# Shaping a helical minibinder against a DUF1642 protein

A tryptophan set in a helix is the landmark of this site on the DUF1642 domain-containing protein from Lacticaseibacillus. Nearby lie a strand rich in aromatic and aliphatic side chains and a loop bearing a phenylalanine. A 74-residue minibinder faces this surface with two helices.

Target sequence: MSEEKLYAVKNDEGKYWDFGSDNGDFWTVCDNIRPTATCEKEAKQVSASFGGHVVTLVEEPKKVVLTEEQAKIVENANMDKYPASYIFEPARCCDDEKLLIQALANGYTVAKKKRYLLPMEGFGEHQGYSYMEDGIWYINTAPTQDYAVKHGYTVTKDEYDSAPNWVKILKPVEVTDDGIR

Starting binder: NEIKEMIKIIIIYIEYLIEQIEKTLEKLEKAIKDGKSSKDEIINLAKRLKRLLKQVEIAIQDLIELIKELAKQQ

Modelled complex:
Amino acid sequence: MSEEKLYAVKNDEGKYWDFGSDNGDFWTVCDNIRPTATCEKEAKQVSASFGGHVVTLVEEPKKVVLTEEQAKIVENANMDKYPASYIFEPARCCDDEKLLIQALANGYTVAKKKRYLLPMEGFGEHQGYSYMEDGIWYINTAPTQDYAVKHGYTVTKDEYDSAPNWVKILKPVEVTDDGIR
Amino acid sequence: NEIKEMIKIIIIYIEYLIEQIEKTLEKLEKAIKDGKSSKDEIINLAKRLKRLLKQVEIAIQDLIELIKELAKQQ
Repeated sequence: MSEEKLYAVKNDEGKYWDFGSDNGDFWTVCDNIRPTATCEKEAKQVSASFGGHVVTLVEEPKKVVLTEEQAKIVENANMDKYPASYIFEPARCCDDEKLLIQALANGYTVAKKKRYLLPMEGFGEHQGYSYMEDGIWYINTAPTQDYAVKHGYTVTKDEYDSAPNWVKILKPVEVTDDGIR
Repeated sequence: NEIKEMIKIIIIYIEYLIEQIEKTLEKLEKAIKDGKSSKDEIINLAKRLKRLLKQVEIAIQDLIELIKELAKQQ
């Protein structure tokens, strides 16, 4: 399971050797009958005889999980001329240097905080939603839940837990990760 | 009955917004008297006040619509 390696032979045109071809068409983009070998020696013999170079295939490593703040640091580092220096700057990176380096090199996923709608009934065809911005609670109306999510009429659990009593009587509805516009 | 409960919540919300307006006015007065606040900070407090006043207007309009709907049920 671990330590399993597969080998391909790739040429300068971006085509891959078909170890299973029986018709003489050995170099293809994506229609290989057998695109890999389990034996490195077989791949090396093909490379030596027919050109190309051996490519070692490994299982994709699991991506680290970043907070939204950490992800912003990595995004900015990717745009910097000197990404490593960006990450290592003392004012920016403290306890998570290794994590950010791994994220830069191998990619990452972002841990999204769960968000909730706080719907209010009784607005006819529109529904009211309570949310907090800059420490102040507001009520806005929206025609649909998708509209409310798109416009940011949502709260985190921490915001809801700290809300005034008139907000706390509202029943939270968890936002699904739909992303419809 | 559900409309009556929403009317109560909107009234509480309006009272809450009025309290926030009063707090913002106190901060603005202190910032002007103190002379230590930047012009950008004072302008941001004024913008916050403008937003709060607009939210009160919207909440009062919502209250009016709720009252009209309640009257239709009677």

Structures and outcomes alike are a computer model's forecasts of binding, with nothing measured.

On the target, the landmark is Trp166, the strand runs from Ile136 to Asn140, and the loop spans Met120 to Gly124. Every residue mentioned with a number below 75 belongs to the binder. Each round makes one or more swaps in the parent, the best design so far, and is judged against it.

## Helix 1 at the strand and Trp166

Round 1 makes Tyr13→Asn, which ranks far worse than the parent. From helix 1, Tyr13 rests against the target's Tyr138, Ile139 and Trp166 and hydrogen-bonds to the Ile139 backbone. The variant has no reliable pose, plausibly because asparagine is too short to fill that space or reach the strand.

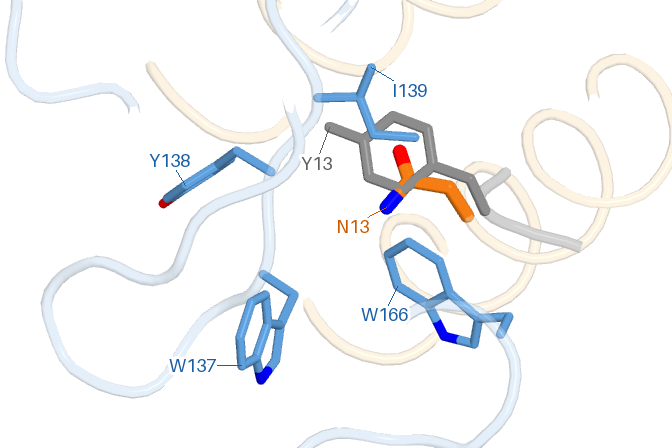
Tyr13→Asn, with the old side chain in gray, the new one in orange, and target residues Trp137, Tyr138, Ile139 and Trp166 in blue. Throughout, dashed lines are the polar contacts of just the one model drawn; a bond that most other predictions lack is treated as absent in the text.

In round 2, Tyr16→Phe is expected to reduce affinity sharply. One turn along the helix, Tyr16 lies against Trp137 and Trp166 and hydrogen-bonds to the Trp137 backbone. Phenylalanine lacks only the hydroxyl, yet the binder can no longer be placed with confidence, which suggests that this bond matters greatly.

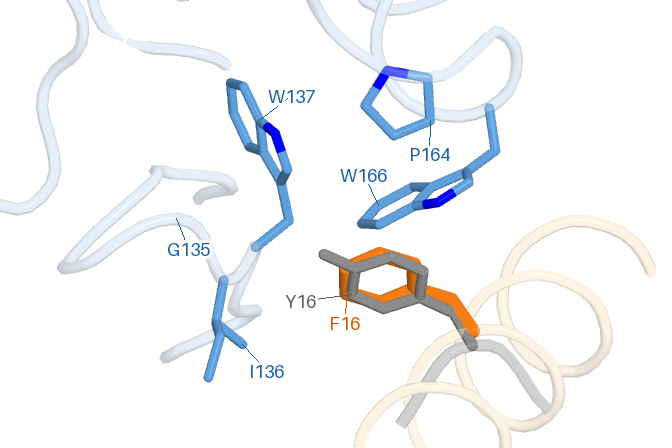
Tyr16→Phe beside target residues Ile136, Trp137 and Trp166.

## Both helices around Glu133 to Tyr138

Round 3 tries Arg51→His on helix 2, and it ranks about level with the parent, which is retained. Arginine forms a salt bridge with Glu133 and leans on Tyr138. Histidine keeps only the Tyr138 contact, while Tyr16 gains one with Ile136, so the salt bridge appears dispensable.

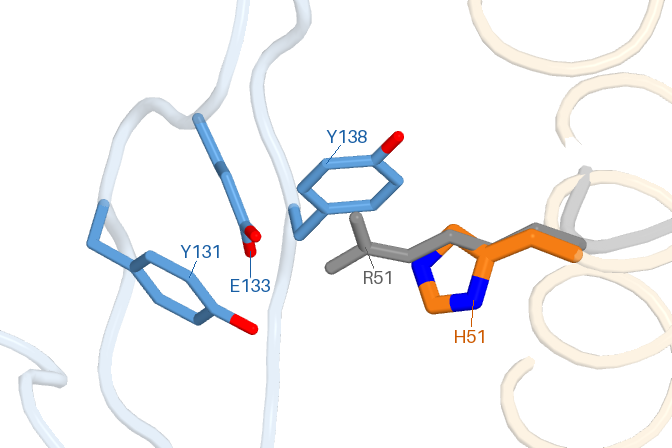
Arg51→His with target residues Tyr131, Glu133 and Tyr138.

For Arg48→Glu in round 4, the predicted effect is negative. Arg48, also on helix 2, lies against Ile136, which glutamate only grazes. Lost packing may be responsible, and an acid may also be unwelcome near the target's Asp134.

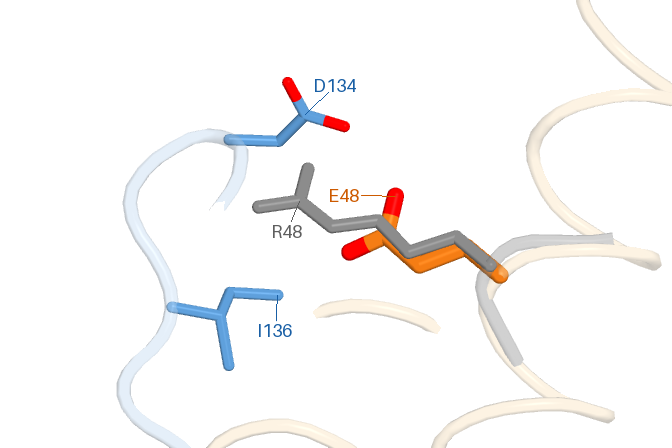
Arg48→Glu with target residues Asp134 and Ile136.

Round 5, Tyr16→Asp, scores below the parent. The ring's packing and the bond to Trp137 disappear, but aspartate hydrogen-bonds to Trp166, and the binder's Ile9 now meets that tryptophan too. These substitute contacts may explain why the loss is smaller than with phenylalanine.

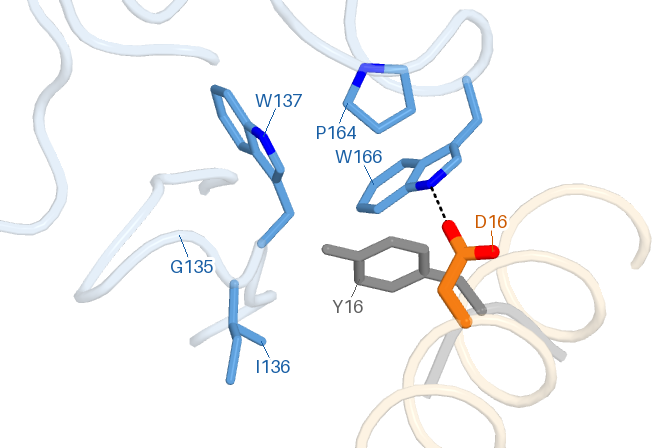
Tyr16→Asp near target residues Trp137, Pro164 and Trp166.

Arg48→Trp ranks worse in round 6. The indole touches both Asp134 and Ile136, and the binder's Leu66 gains contacts with Gly122 and Phe123. The added contacts do not explain the decline, a reminder that touching more of the target need not improve a design.

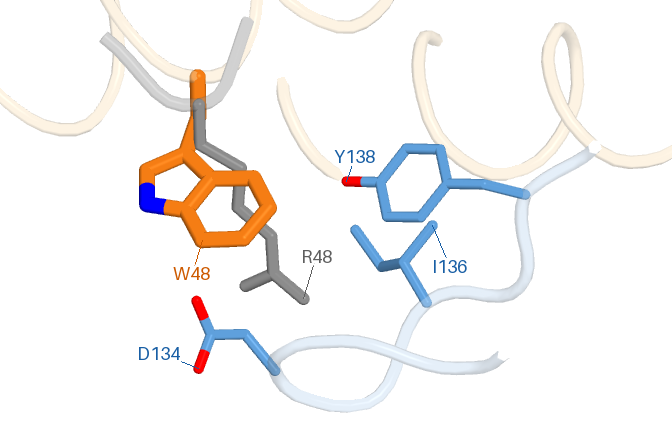
Arg48→Trp with target residues Asp134, Ile136 and Tyr138.

Round 7 brings Tyr16→Met, with a strongly negative predicted effect. No dependable pose emerges. Methionine is hydrophobic and flexible, but it offers neither a ring for the two tryptophans nor a hydroxyl for the Trp137 backbone, so greasy bulk alone seems insufficient.

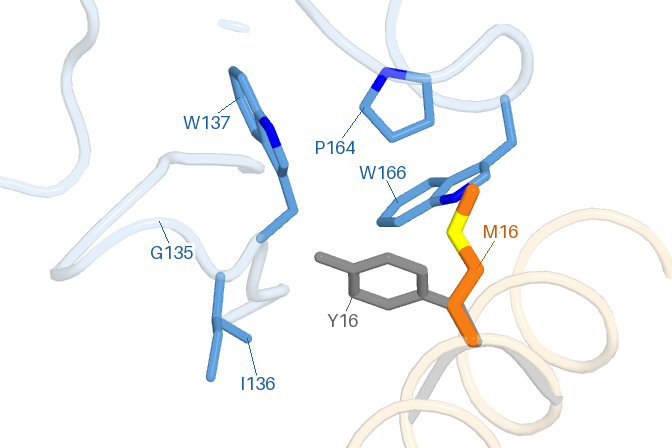
Tyr16→Met, overlaid on the parent's pose, with target residues Ile136, Trp137 and Trp166.

## Along the length of helix 1

In round 8, Gln20→Leu leaves predicted affinity essentially unchanged and is not kept. Leucine settles against Ile136, which glutamine hardly reaches, and Leu66 again picks up Gly122 and Phe123. Pairing two aliphatic side chains is chemically sensible, but brings no evident benefit here.

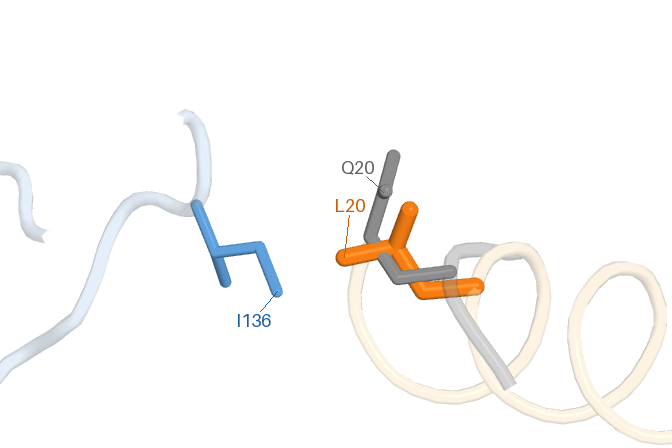
Gln20→Leu next to the target's Ile136.

Round 9 makes Glu2→Asp and scores about the same as the parent, so Glu2 stays. At the start of the helix, Glu2 sits near the like-charged Glu121, whereas the shorter aspartate has no lasting target contact. Any repulsion there probably costs little.

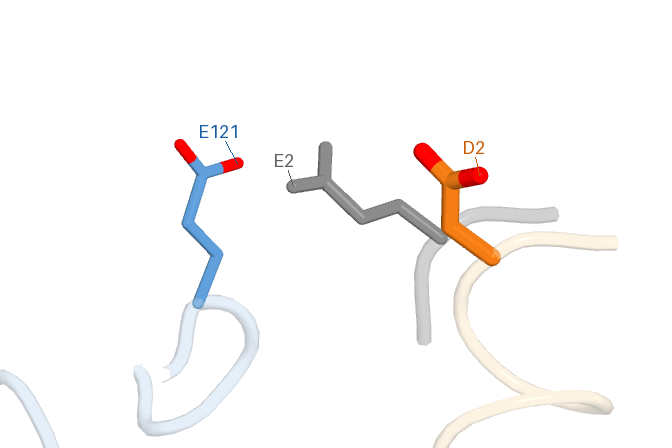
Glu2→Asp next to the target's Glu121.

Tyr13→His, in round 10, scores far below the parent. The binder's placement becomes uncertain, as it does with asparagine. Although aromatic, histidine is smaller and more polar than tyrosine, and presumably cannot both cover Tyr138, Ile139 and Trp166 and reach the Ile139 backbone.

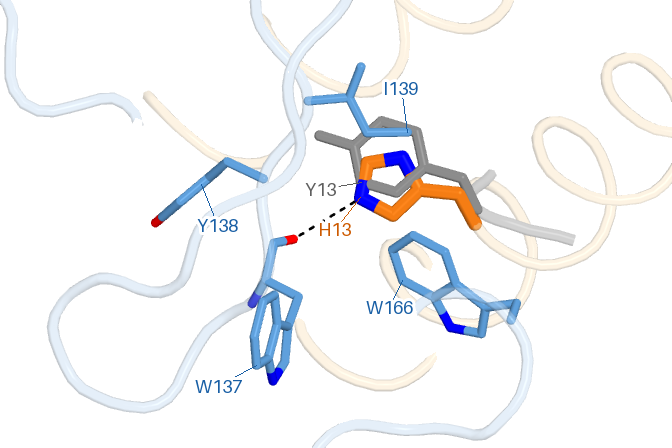
Tyr13→His among target residues Tyr138, Ile139 and Trp166.

## Helix 2 over Ile136 and Tyr138

Round 11, Arg51→Gly, is expected to reduce affinity. Glycine gives up both the Glu133 salt bridge and the Tyr138 contact. Since histidine is tolerated without the bridge, the likelier causes are the lost packing and glycine's tendency to destabilize a helix.

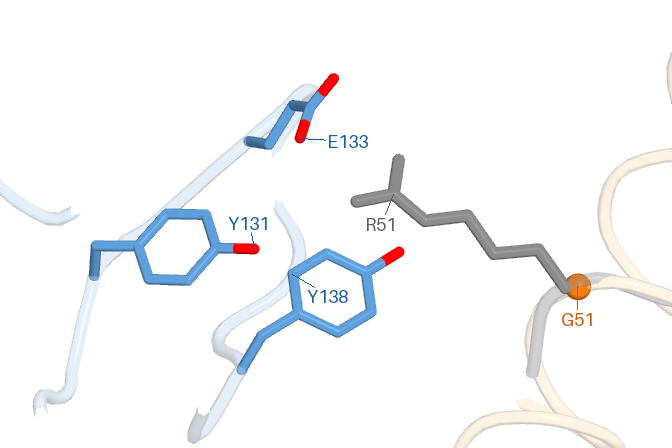
Arg51→Gly with target residues Tyr131, Glu133 and Tyr138.

Round 12 makes Leu52→Val, which ranks better and becomes the parent. Leucine presses on Ile136, while valine only brushes Ile136 and Tyr138. The contacts offer no clear explanation, though a smaller side chain might let its neighbours sit more comfortably on the strand.

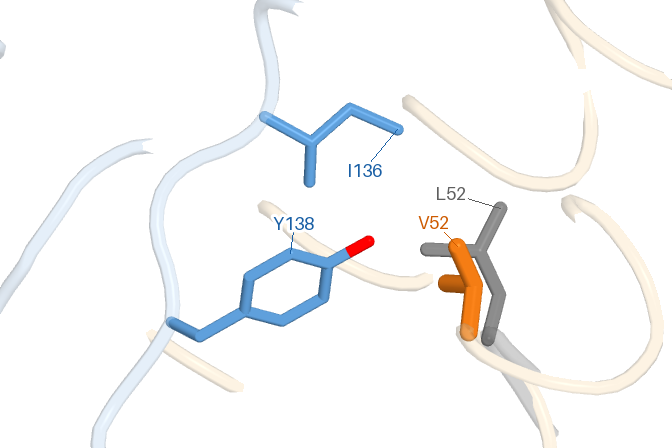
Leu52→Val with target residues Ile136 and Tyr138.

## The start of helix 1 and the Phe123 loop

In round 13, Met6→Leu is expected to enhance affinity, and it is carried forward with Val52. In the parent, methionine contacts Glu121 and Phe123; leucine contacts Gly122 and Phe123. Its compact, less flexible side chain may fit well against the loop where glycine leaves the backbone accessible.

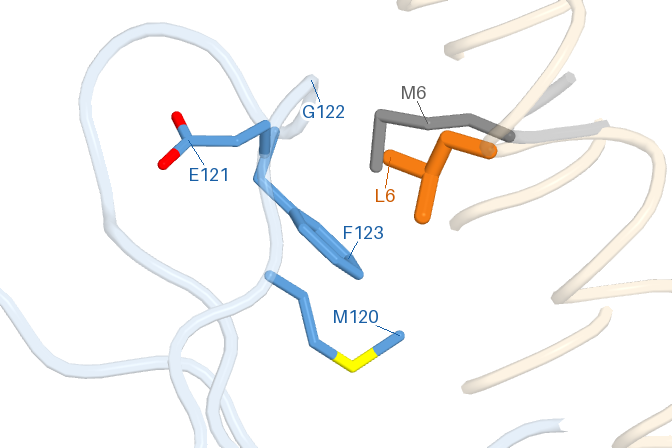
Met6→Leu against the target loop from Met120 to Phe123.

The predicted effect of Ile9→Phe in round 14 is negative. Isoleucine rests on the target's Ile169, and phenylalanine extends that contact to Met120, Ile139 and Trp166, while Glu2 is no longer close to Glu121. These changes look favorable and leave the result unexplained, unless the ring crowds a surface that Tyr13 already uses.

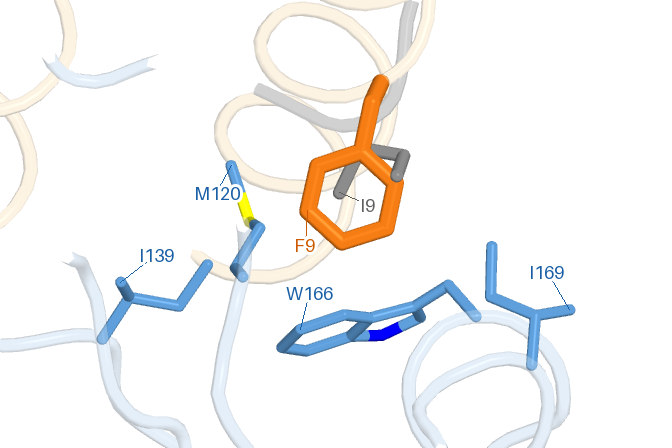
Ile9→Phe among target residues Met120, Ile139, Trp166 and Ile169.

Round 15 tries Leu6→Phe, which ranks far worse. The ring meets Met120 and Glu121 in place of Gly122 and Phe123. Methionine and leucine both touch Phe123, so losing that partner through excess bulk is a plausible cause.

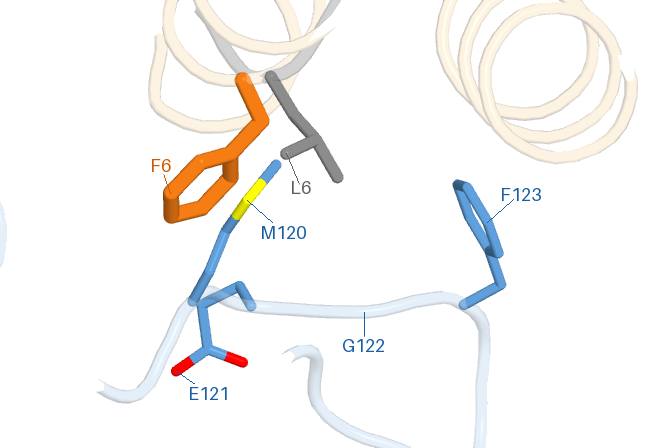
Leu6→Phe against target residues Met120, Glu121, Gly122 and Phe123.

## Across the strand and loop

Round 16 combines Gln20→Trp/Gln55→His/Leu66→Arg and scores above the parent, so all three swaps are kept. On helix 1, Trp20 takes over glutamine's contact with Ile136, which in this parent is a close one. On helix 2, His55 likewise inherits the contact with Tyr138. Where Leu66 only skims Gly122, Arg66 hydrogen-bonds to its backbone and lies against Phe123.

Other binder residues adjust as well. Ile10 gains Phe123, Arg48 trades Ile136 for a hydrogen bond to the Asp134 backbone, and Arg51 loses both its Tyr138 contact and a hydrogen bond to Tyr131. Broader rings on the strand or a better hold on the loop could each help, but no single swap can be credited.

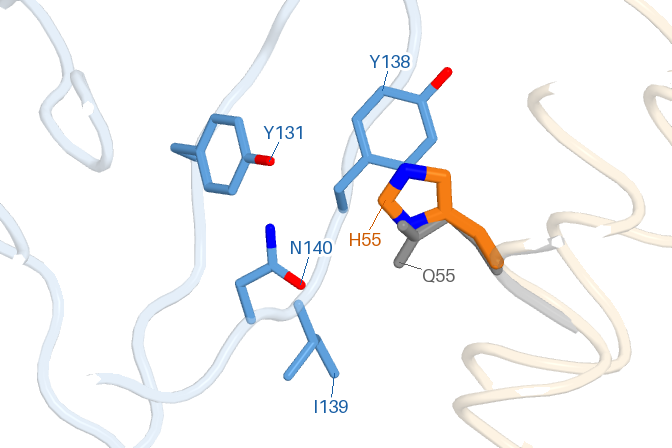
Gln55→His with target residues Tyr131, Tyr138, Ile139 and Asn140.

In round 17, Tyr16→Ile is expected to reduce affinity greatly. Tyr16 still bonds to the Trp137 backbone and touches both tryptophans in the new parent, whereas the variant has no trustworthy pose. A short, branched hydrocarbon probably cannot stand in for either the ring or the hydroxyl.

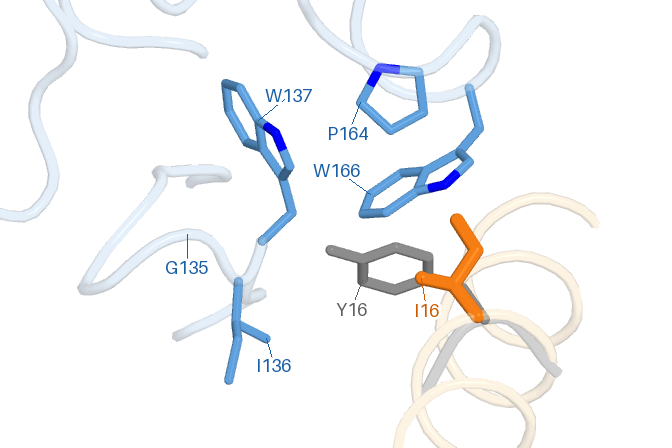
Tyr16→Ile, overlaid on the parent's pose, with target residues Ile136, Trp137 and Trp166.

Round 18 applies Tyr16→Phe to the current parent and scores far below it. As in round 2, the pose becomes uncertain without the hydroxyl. The swaps gathered elsewhere apparently do not make up for the missing bond to Trp137.

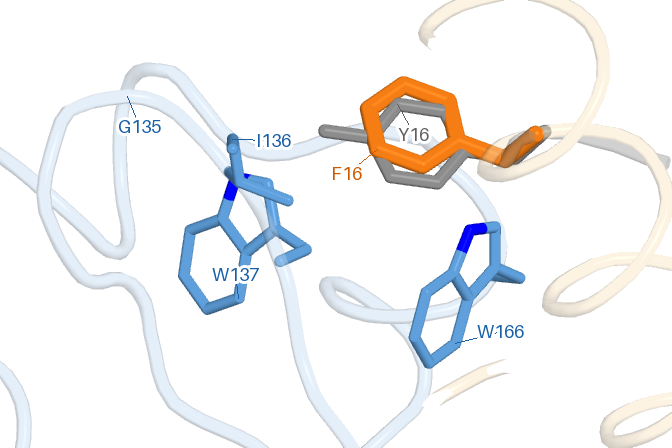
Tyr16→Phe with target residues Gly135, Ile136, Trp137 and Trp166.

## The whole interface

The best design is the one from round 16. It carries Met6→Leu/Gln20→Trp/Leu52→Val/Gln55→His/Leu66→Arg, ranks far better than the start, and has a confidently predicted interface.

Final binder: NEIKELIKIIIIYIEYLIEWIEKTLEKLEKAIKDGKSSKDEIINLAKRLKRVLKHVEIAIQDLIERIKELAKQQ

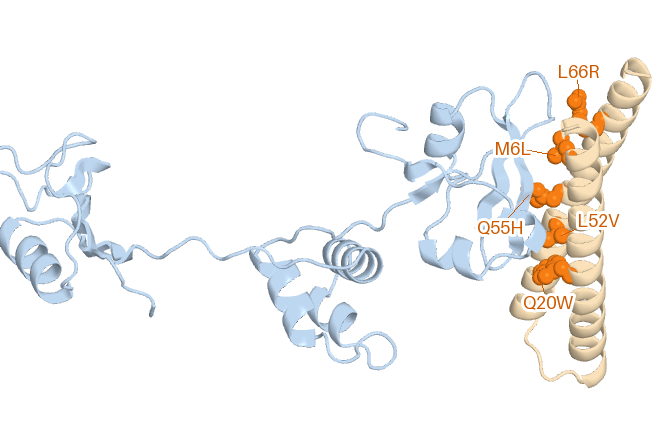
The final complex, with the target in pale blue, the binder in pale orange, and side chains that differ from the start as orange spheres.

Above all, the predictions favor tyrosines at binder positions 13 and 16. Each lays a ring against the target's Trp166 and strand while hydrogen-bonding to the strand's backbone, and every replacement tried ranks worse. Around them, moderately sized aliphatic side chains are favored: leucine at 6 against Gly122 and Phe123, isoleucine at 9 against Ile169, and valine at 52 near the strand. Ile10, Ile12 and Asp62 add packing, though their importance is untested.

Toward the edges, the predictions favor Trp20, His55 and Arg66 as a set, arginine over glutamate or tryptophan at 48, and either arginine or histidine at 51. Position 2 accepts either acid. They argue against glycine at 51, against phenylalanine at 6 or 9, and most consistently against giving up either tyrosine, even when all that is lost is the hydroxyl of Tyr16.